Student: What is the starting design, and how does it sit on its target?

The target is a DUF1858 domain-containing protein from Bacillota: MEMLKIMDLSRESMISDILEDFPEAMPKFQELGMHCLGCALATAESLEQACAAHGVDPDEFLVELKAYLMAL

The binder is a nanobody, numbered sequentially along its chain: QVQLVESGGGLVQAGDSLRLSCAASGRTDNLYFAGWFRQAPGKERERVASINYRGGRIDYADSVKGRFTISRDNAKRTLYLQMNTLKPEDTAVYYCAALFLGGDTYWGQGTQVTVSS

Tutor: Every structure and binding effect here is computed rather than measured. The nanobody's CDR1 residues Tyr32 and Phe33, with Leu99 of CDR3, lie against a target helix bearing Val63, Lys66, Ala67 and Met70. Its framework residues Phe37 and Trp107 cover the target's Met3, and its Gly103 backbone hydrogen-bonds to target Lys66.

Student: What comes of tryptophan in place of Leu99 and tyrosine in place of Phe100?

Tutor: Leu99 rests on the target's Val63, Lys66 and Ala67, while Phe100 grazes Val63. The variant is a poorer predicted binder, with no reliable pose. Tryptophan may be too bulky there, though the mutations are not separated.

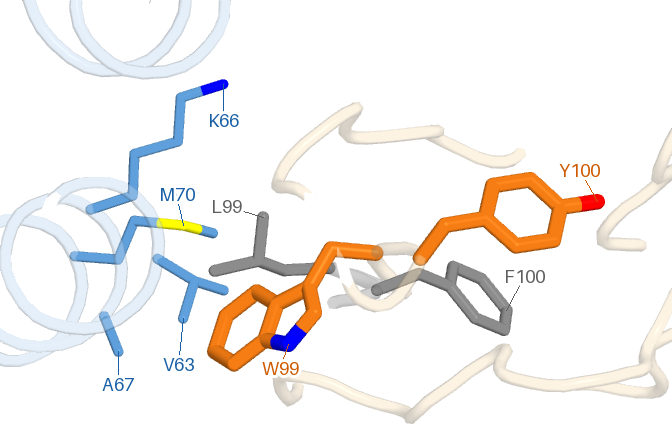
Trp99 and Tyr100 overlaid on the earlier pose near Val63, Lys66, Ala67 and Met70, with old side chains gray, new ones orange and target residues blue. These views use one predicted model apiece and draw its polar contacts as dashes; only those that persist from model to model count as bonds in the text.

Student: And phenylalanine in place of Asp59, serine in place of Ala97 and aspartate in place of Thr105?

Tutor: Thr105 leans on the target's Met7; the other two skim its Ala71 and Met70, respectively. This is a poorer predicted binder, and its placement is uncertain. A charge beside methionine could be costly.

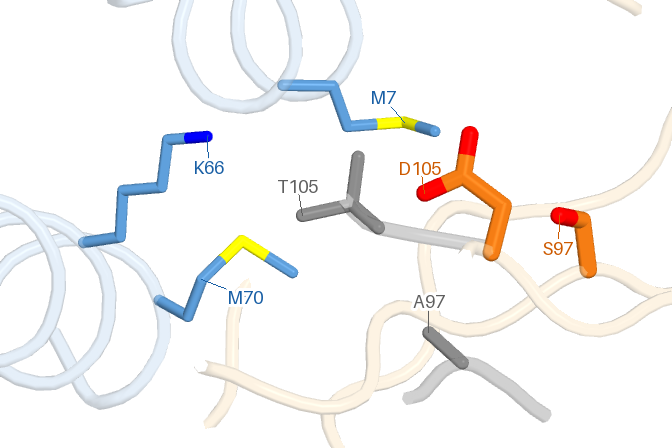
Asp105 and Ser97 near target Met7, Lys66 and Met70.

Student: What about glutamate in place of Gly55, asparagine in place of Gly102 and alanine in place of Gly103?

Tutor: Only Gly103 has a steady contact, its bond to target Lys66. The result is a far better predicted binder and becomes the working design. Ala103 keeps that bond and adds packing on the target's Leu62 and Val63, while Leu99 and Thr105 reach its Met70. Glu55 and Asn102 make no lasting contact, so the methyl group filling a hydrophobic gap is a plausible but unisolated cause.

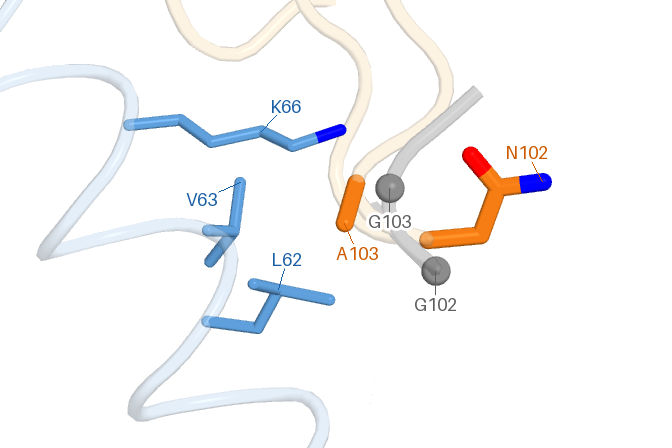
Ala103 and Asn102 near target Leu62, Val63 and Lys66.

Student: Suppose we put tryptophan in place of Ala97 and phenylalanine in place of Ala103.

Tutor: Ala97 brushes the target's Met70, and Ala103 sits on Leu62 and Val63. That gives a far poorer predicted binder without a dependable pose. Either ring may overfill its space.

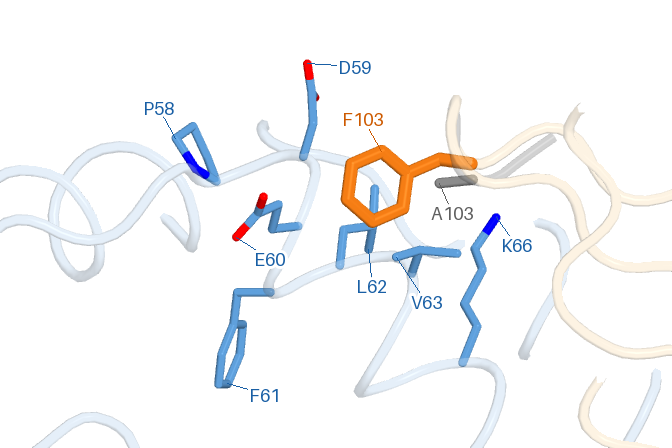
Phe103 overlaid on the earlier pose near target Leu62, Val63 and Lys66.

Student: How about valine in place of Tyr32 and isoleucine in place of Asp59?

Tutor: Tyr32 covers target Val63 and Ala67; the binder's Asp59 has no steady partner. The variant is a far poorer predicted binder. Val32 holds only Val63, and the framework loses contacts with the target's Met1, Met3 and Met70. The binder may shift, at a cost that a new salt bridge from Arg54 to target Glu64 does not repay.

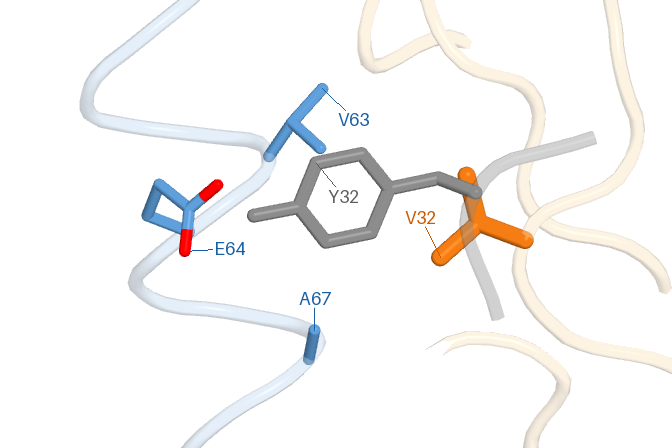
Val32 near target Val63, Glu64 and Ala67.

Student: And glutamate in place of Asn52, with tyrosine in place of Leu101?

Tutor: Asn52 just reaches the target's Ala67, and Leu101 its Asp59 and Val63. This too is a far poorer predicted binder. Tyr101 keeps those light contacts, Glu52 has none, and packing on target Leu4 and Met70 thins elsewhere. Added negative charge near an acidic helix might contribute.

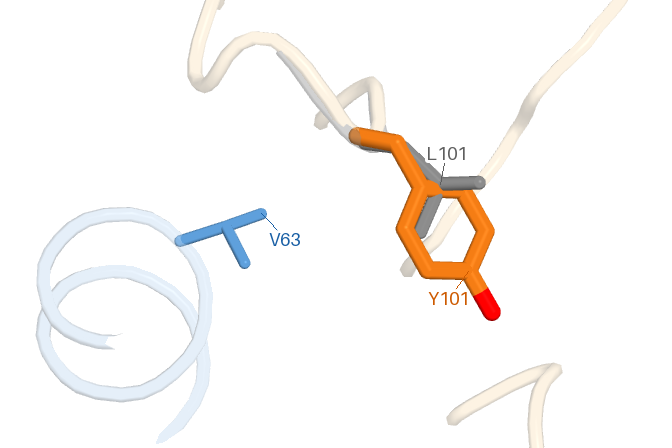
Tyr101 near target Val63.

Student: What of glutamate in place of Asp59 and tyrosine in place of Phe100?

Tutor: The binder's Asp59 is free of the target, whose Val63 Phe100 only skims. The variant is a comparable predicted binder and is not kept. Glu59 grazes target Ala71 and Tyr100 grazes Val63, so both seem peripheral. That points to Trp99 as the earlier difficulty.

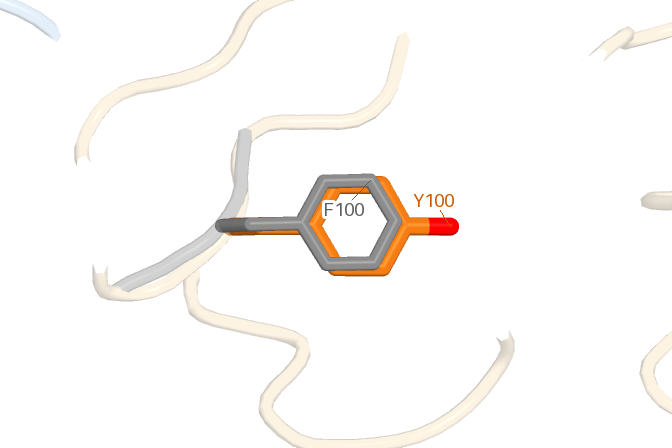
Tyr100, with no target residue close enough to draw.

Student: What happens with valine in place of Leu99 and phenylalanine in place of Leu101?

Tutor: Leu99 now spans the target's Val63, Lys66, Ala67 and Met70, while Leu101 lies at the edge. This is an equivalent predicted binder, so the working design stands. Val99 retains only Lys66 and Met70, but Arg47 and Trp107 gain packing on target Ala71 and Met70, perhaps compensating.

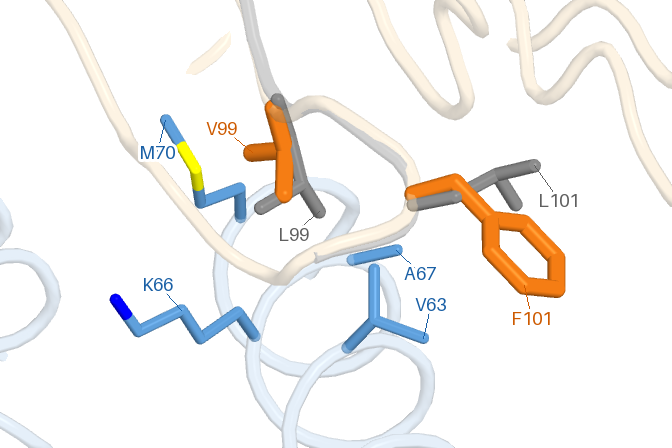
Val99 and Phe101 near target Val63, Lys66, Ala67 and Met70.

Student: Take leucine in place of Phe33, methionine in place of Ser50 and tryptophan in place of Leu101.

Tutor: Phe33 presses on target Met70; Ser50 brushes Ala71, and Leu101 brushes Asp59 and Val63. The outcome is a similar predicted binder, again not kept. Leu33 covers the target's Ala67 and Met70, Met50 meets its Ala71, and Arg54 pairs with its Glu64. The contacts do not explain the lack of gain.

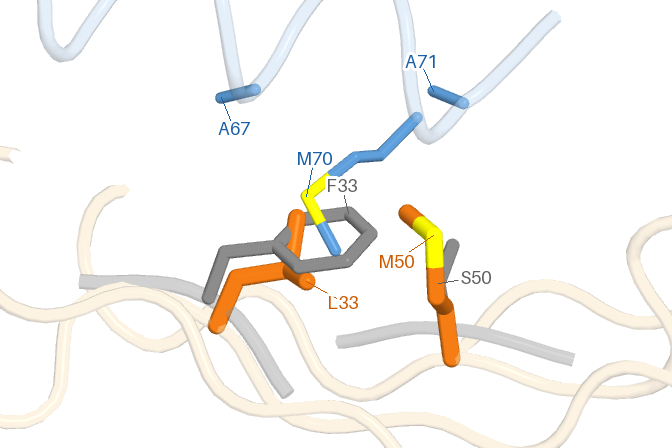
Leu33 and Met50 near target Ala67, Met70 and Ala71.

Student: And phenylalanine in place of both Tyr32 and Ala103?

Tutor: Both touch target Val63, with Tyr32 also on Ala67 and Ala103 on Leu62. We get a far poorer predicted binder that finds no clear pose. Phe103 recurs, which suggests crowding, although losing the tyrosine hydroxyl could matter too.

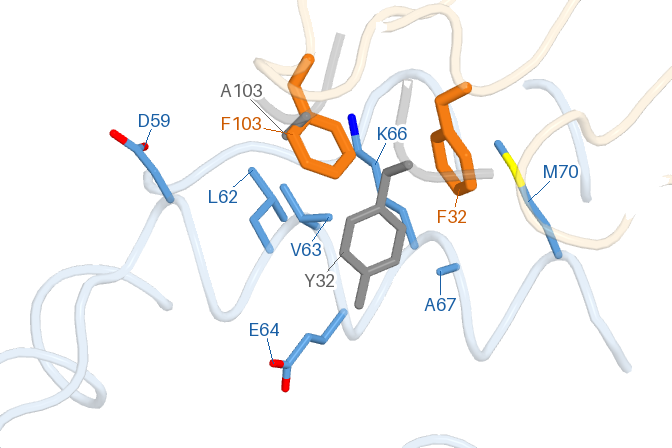
Phe103 and Phe32 near target Leu62, Val63, Lys66 and Ala67.

Student: What about tryptophan in place of Tyr32, alanine in place of Leu99 and valine in place of Thr105?

Tutor: Tyr32 and Leu99 share the target's Val63 and Ala67; Thr105 touches its Met7 and Met70 and hydrogen-bonds to Lys66. Together these make a far poorer predicted binder, its position unresolved. Alanine may leave a cavity, and valine cannot make that side-chain bond, but no single cause stands out.

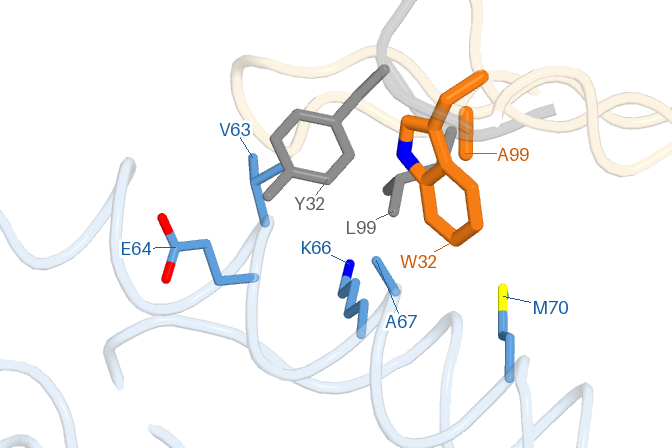
Trp32 and Ala99 near target Val63, Lys66, Ala67 and Met70.

Student: How do valine in place of Leu99 and leucine in place of Ala103 fare?

Tutor: The old residues adjoin on the target helix, sharing Val63 and Lys66. The variant is a far poorer predicted binder, lacking a trustworthy pose. Since Val99 is tolerated alongside Phe101, suspicion falls on Leu103, probably too large for its niche.

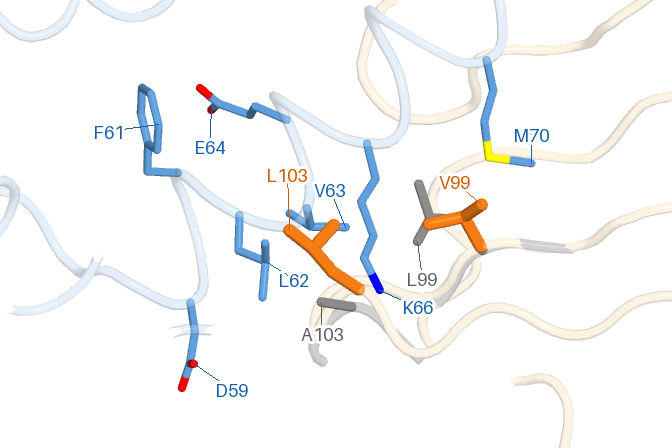
Leu103 and Val99 overlaid on the earlier pose near target Leu62, Val63, Lys66 and Met70.

Student: And serine in place of Ala34, with glycine in place of Thr105?

Tutor: Ala34 has no steady contact, whereas Thr105 engages the target's Met7, Lys66 and Met70. This is a better predicted binder and becomes the working design. Ser34 stays clear, and Gly105 only skims Met7 and Lys66. Leu99 trades target Val63 for Met7, Trp107 gains Met70 and Arg47 gains Ala71, though Arg45 loses Met3. Removing a side chain may let its neighbours settle closer.

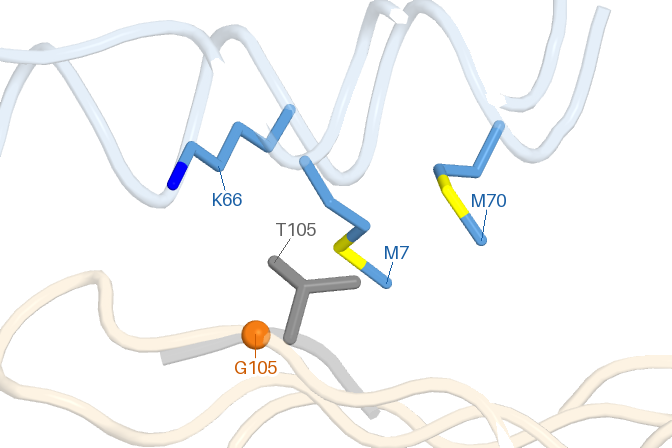
Gly105 near target Met7, Lys66 and Met70.

Student: Consider proline in place of Asn52 and glutamine in place of Asn102.

Tutor: These asparagines lightly touch the target's Ala67 and Asp59, respectively. The variant is a far poorer predicted binder, with no convincing placement. Such faint contacts cannot explain that; proline might distort CDR2.

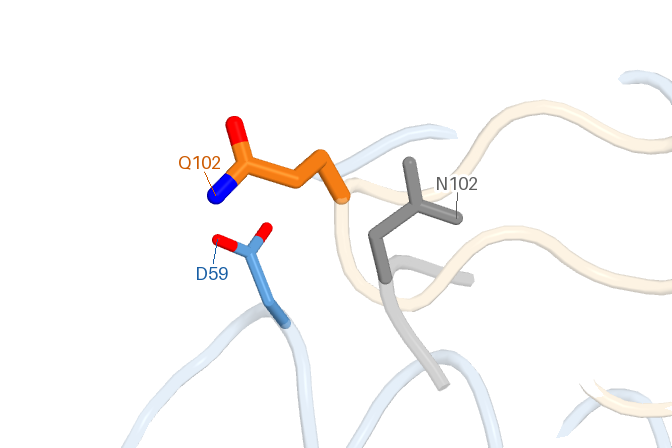
Gln102 near target Asp59.

Student: What about serine in place of Tyr32 and isoleucine in place of Leu99?

Tutor: Tyr32 lies across target Val63, Glu64 and Ala67, and Leu99 across Met7, Lys66 and Ala67. It is about as good a predicted binder, and is set aside. Ser32 merely grazes Val63, Ile99 keeps Met7 and Lys66, and Arg54 forms a salt bridge with target Glu60, possibly offsetting lost packing. The ring at 32 therefore seems dispensable in this setting.

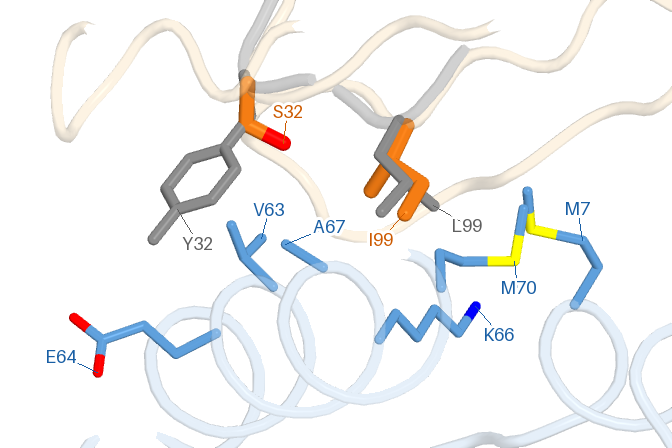
Ile99 and Ser32 near target Met7, Val63, Lys66 and Ala67.

Student: And tyrosine in place of Ala97, with tryptophan in place of Leu99?

Tutor: Ala97 skims the target's Met7 and Met70, beside Leu99 on Met7, Lys66 and Ala67. This pair yields a far poorer predicted binder with no credible pose. Again, large rings seem to crowd the centre of the interface.

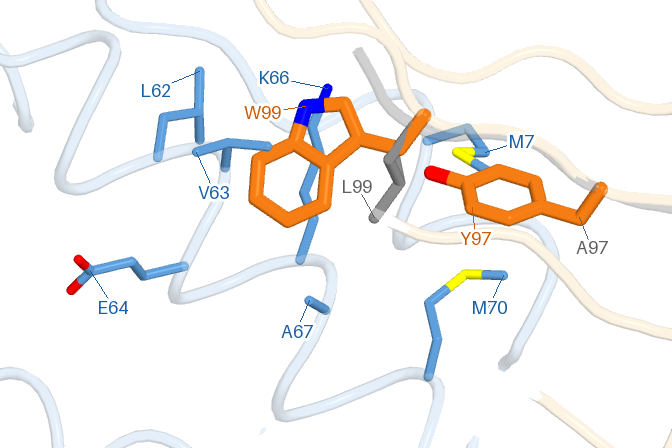
Trp99 and Tyr97 overlaid on the earlier pose near target Met7, Lys66, Ala67 and Met70.

Student: What follows from alanine in place of Ser34 and lysine in place of Arg54?

Tutor: Neither old residue steadily touches the target. The variant is an equally good predicted binder and is not adopted. The new residues make no steady contact either. Because undoing Ser34 costs nothing evident, Gly105 probably supplies that earlier gain.

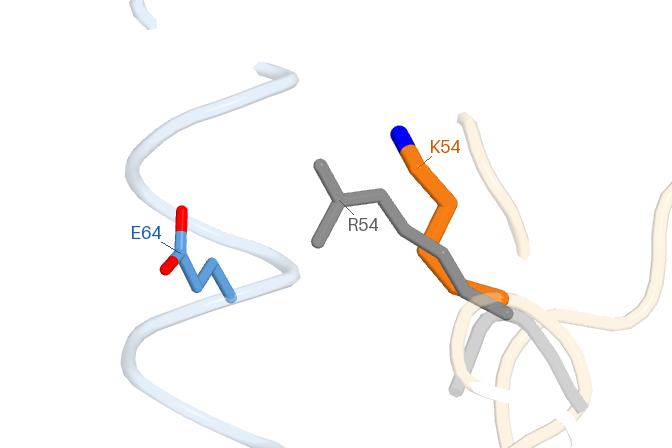
Lys54 near target Glu64.

Student: Which design comes out best?

Tutor: The one carrying Ser34, Glu55, Asn102, Ala103 and Gly105. It is a far better predicted binder than the start, with a confidently modelled interface.

Its sequence is: QVQLVESGGGLVQAGDSLRLSCAASGRTDNLYFSGWFRQAPGKERERVASINYREGRIDYADSVKGRFTISRDNAKRTLYLQMNTLKPEDTAVYYCAALFLNADGYWGQGTQVTVSS

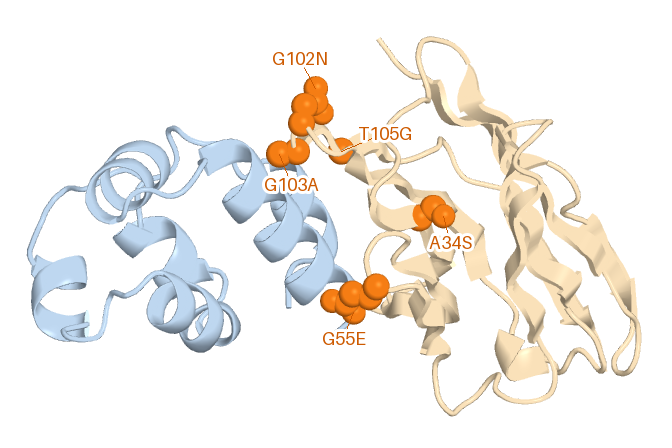
The final complex, target pale blue and binder pale orange, with side chains that differ from the start as orange spheres.

Student: So what does this target want from a binder?

Tutor: The predictions favor close hydrophobic packing over its Met3, Leu4 and Met7 and the helical face from Leu62 to Ala71. On the binder, Phe37 and Trp107 cover methionines, and Arg45 and Arg47 flank the patch. Position 33 accepts phenylalanine or leucine, and Tyr32 adds contact without appearing essential. Position 99 suits leucine, isoleucine or valine. Alanine at 103 fits against the target's Leu62 and Val63 while its backbone bonds to Lys66, and glycine is favored at 105. Positions 100 and 101 tolerate aromatic swaps. Avoid large side chains at 97 and 103 and tryptophan at 99, and be wary of replacing Asn52, remembering that each of these cautions rests on combined mutations.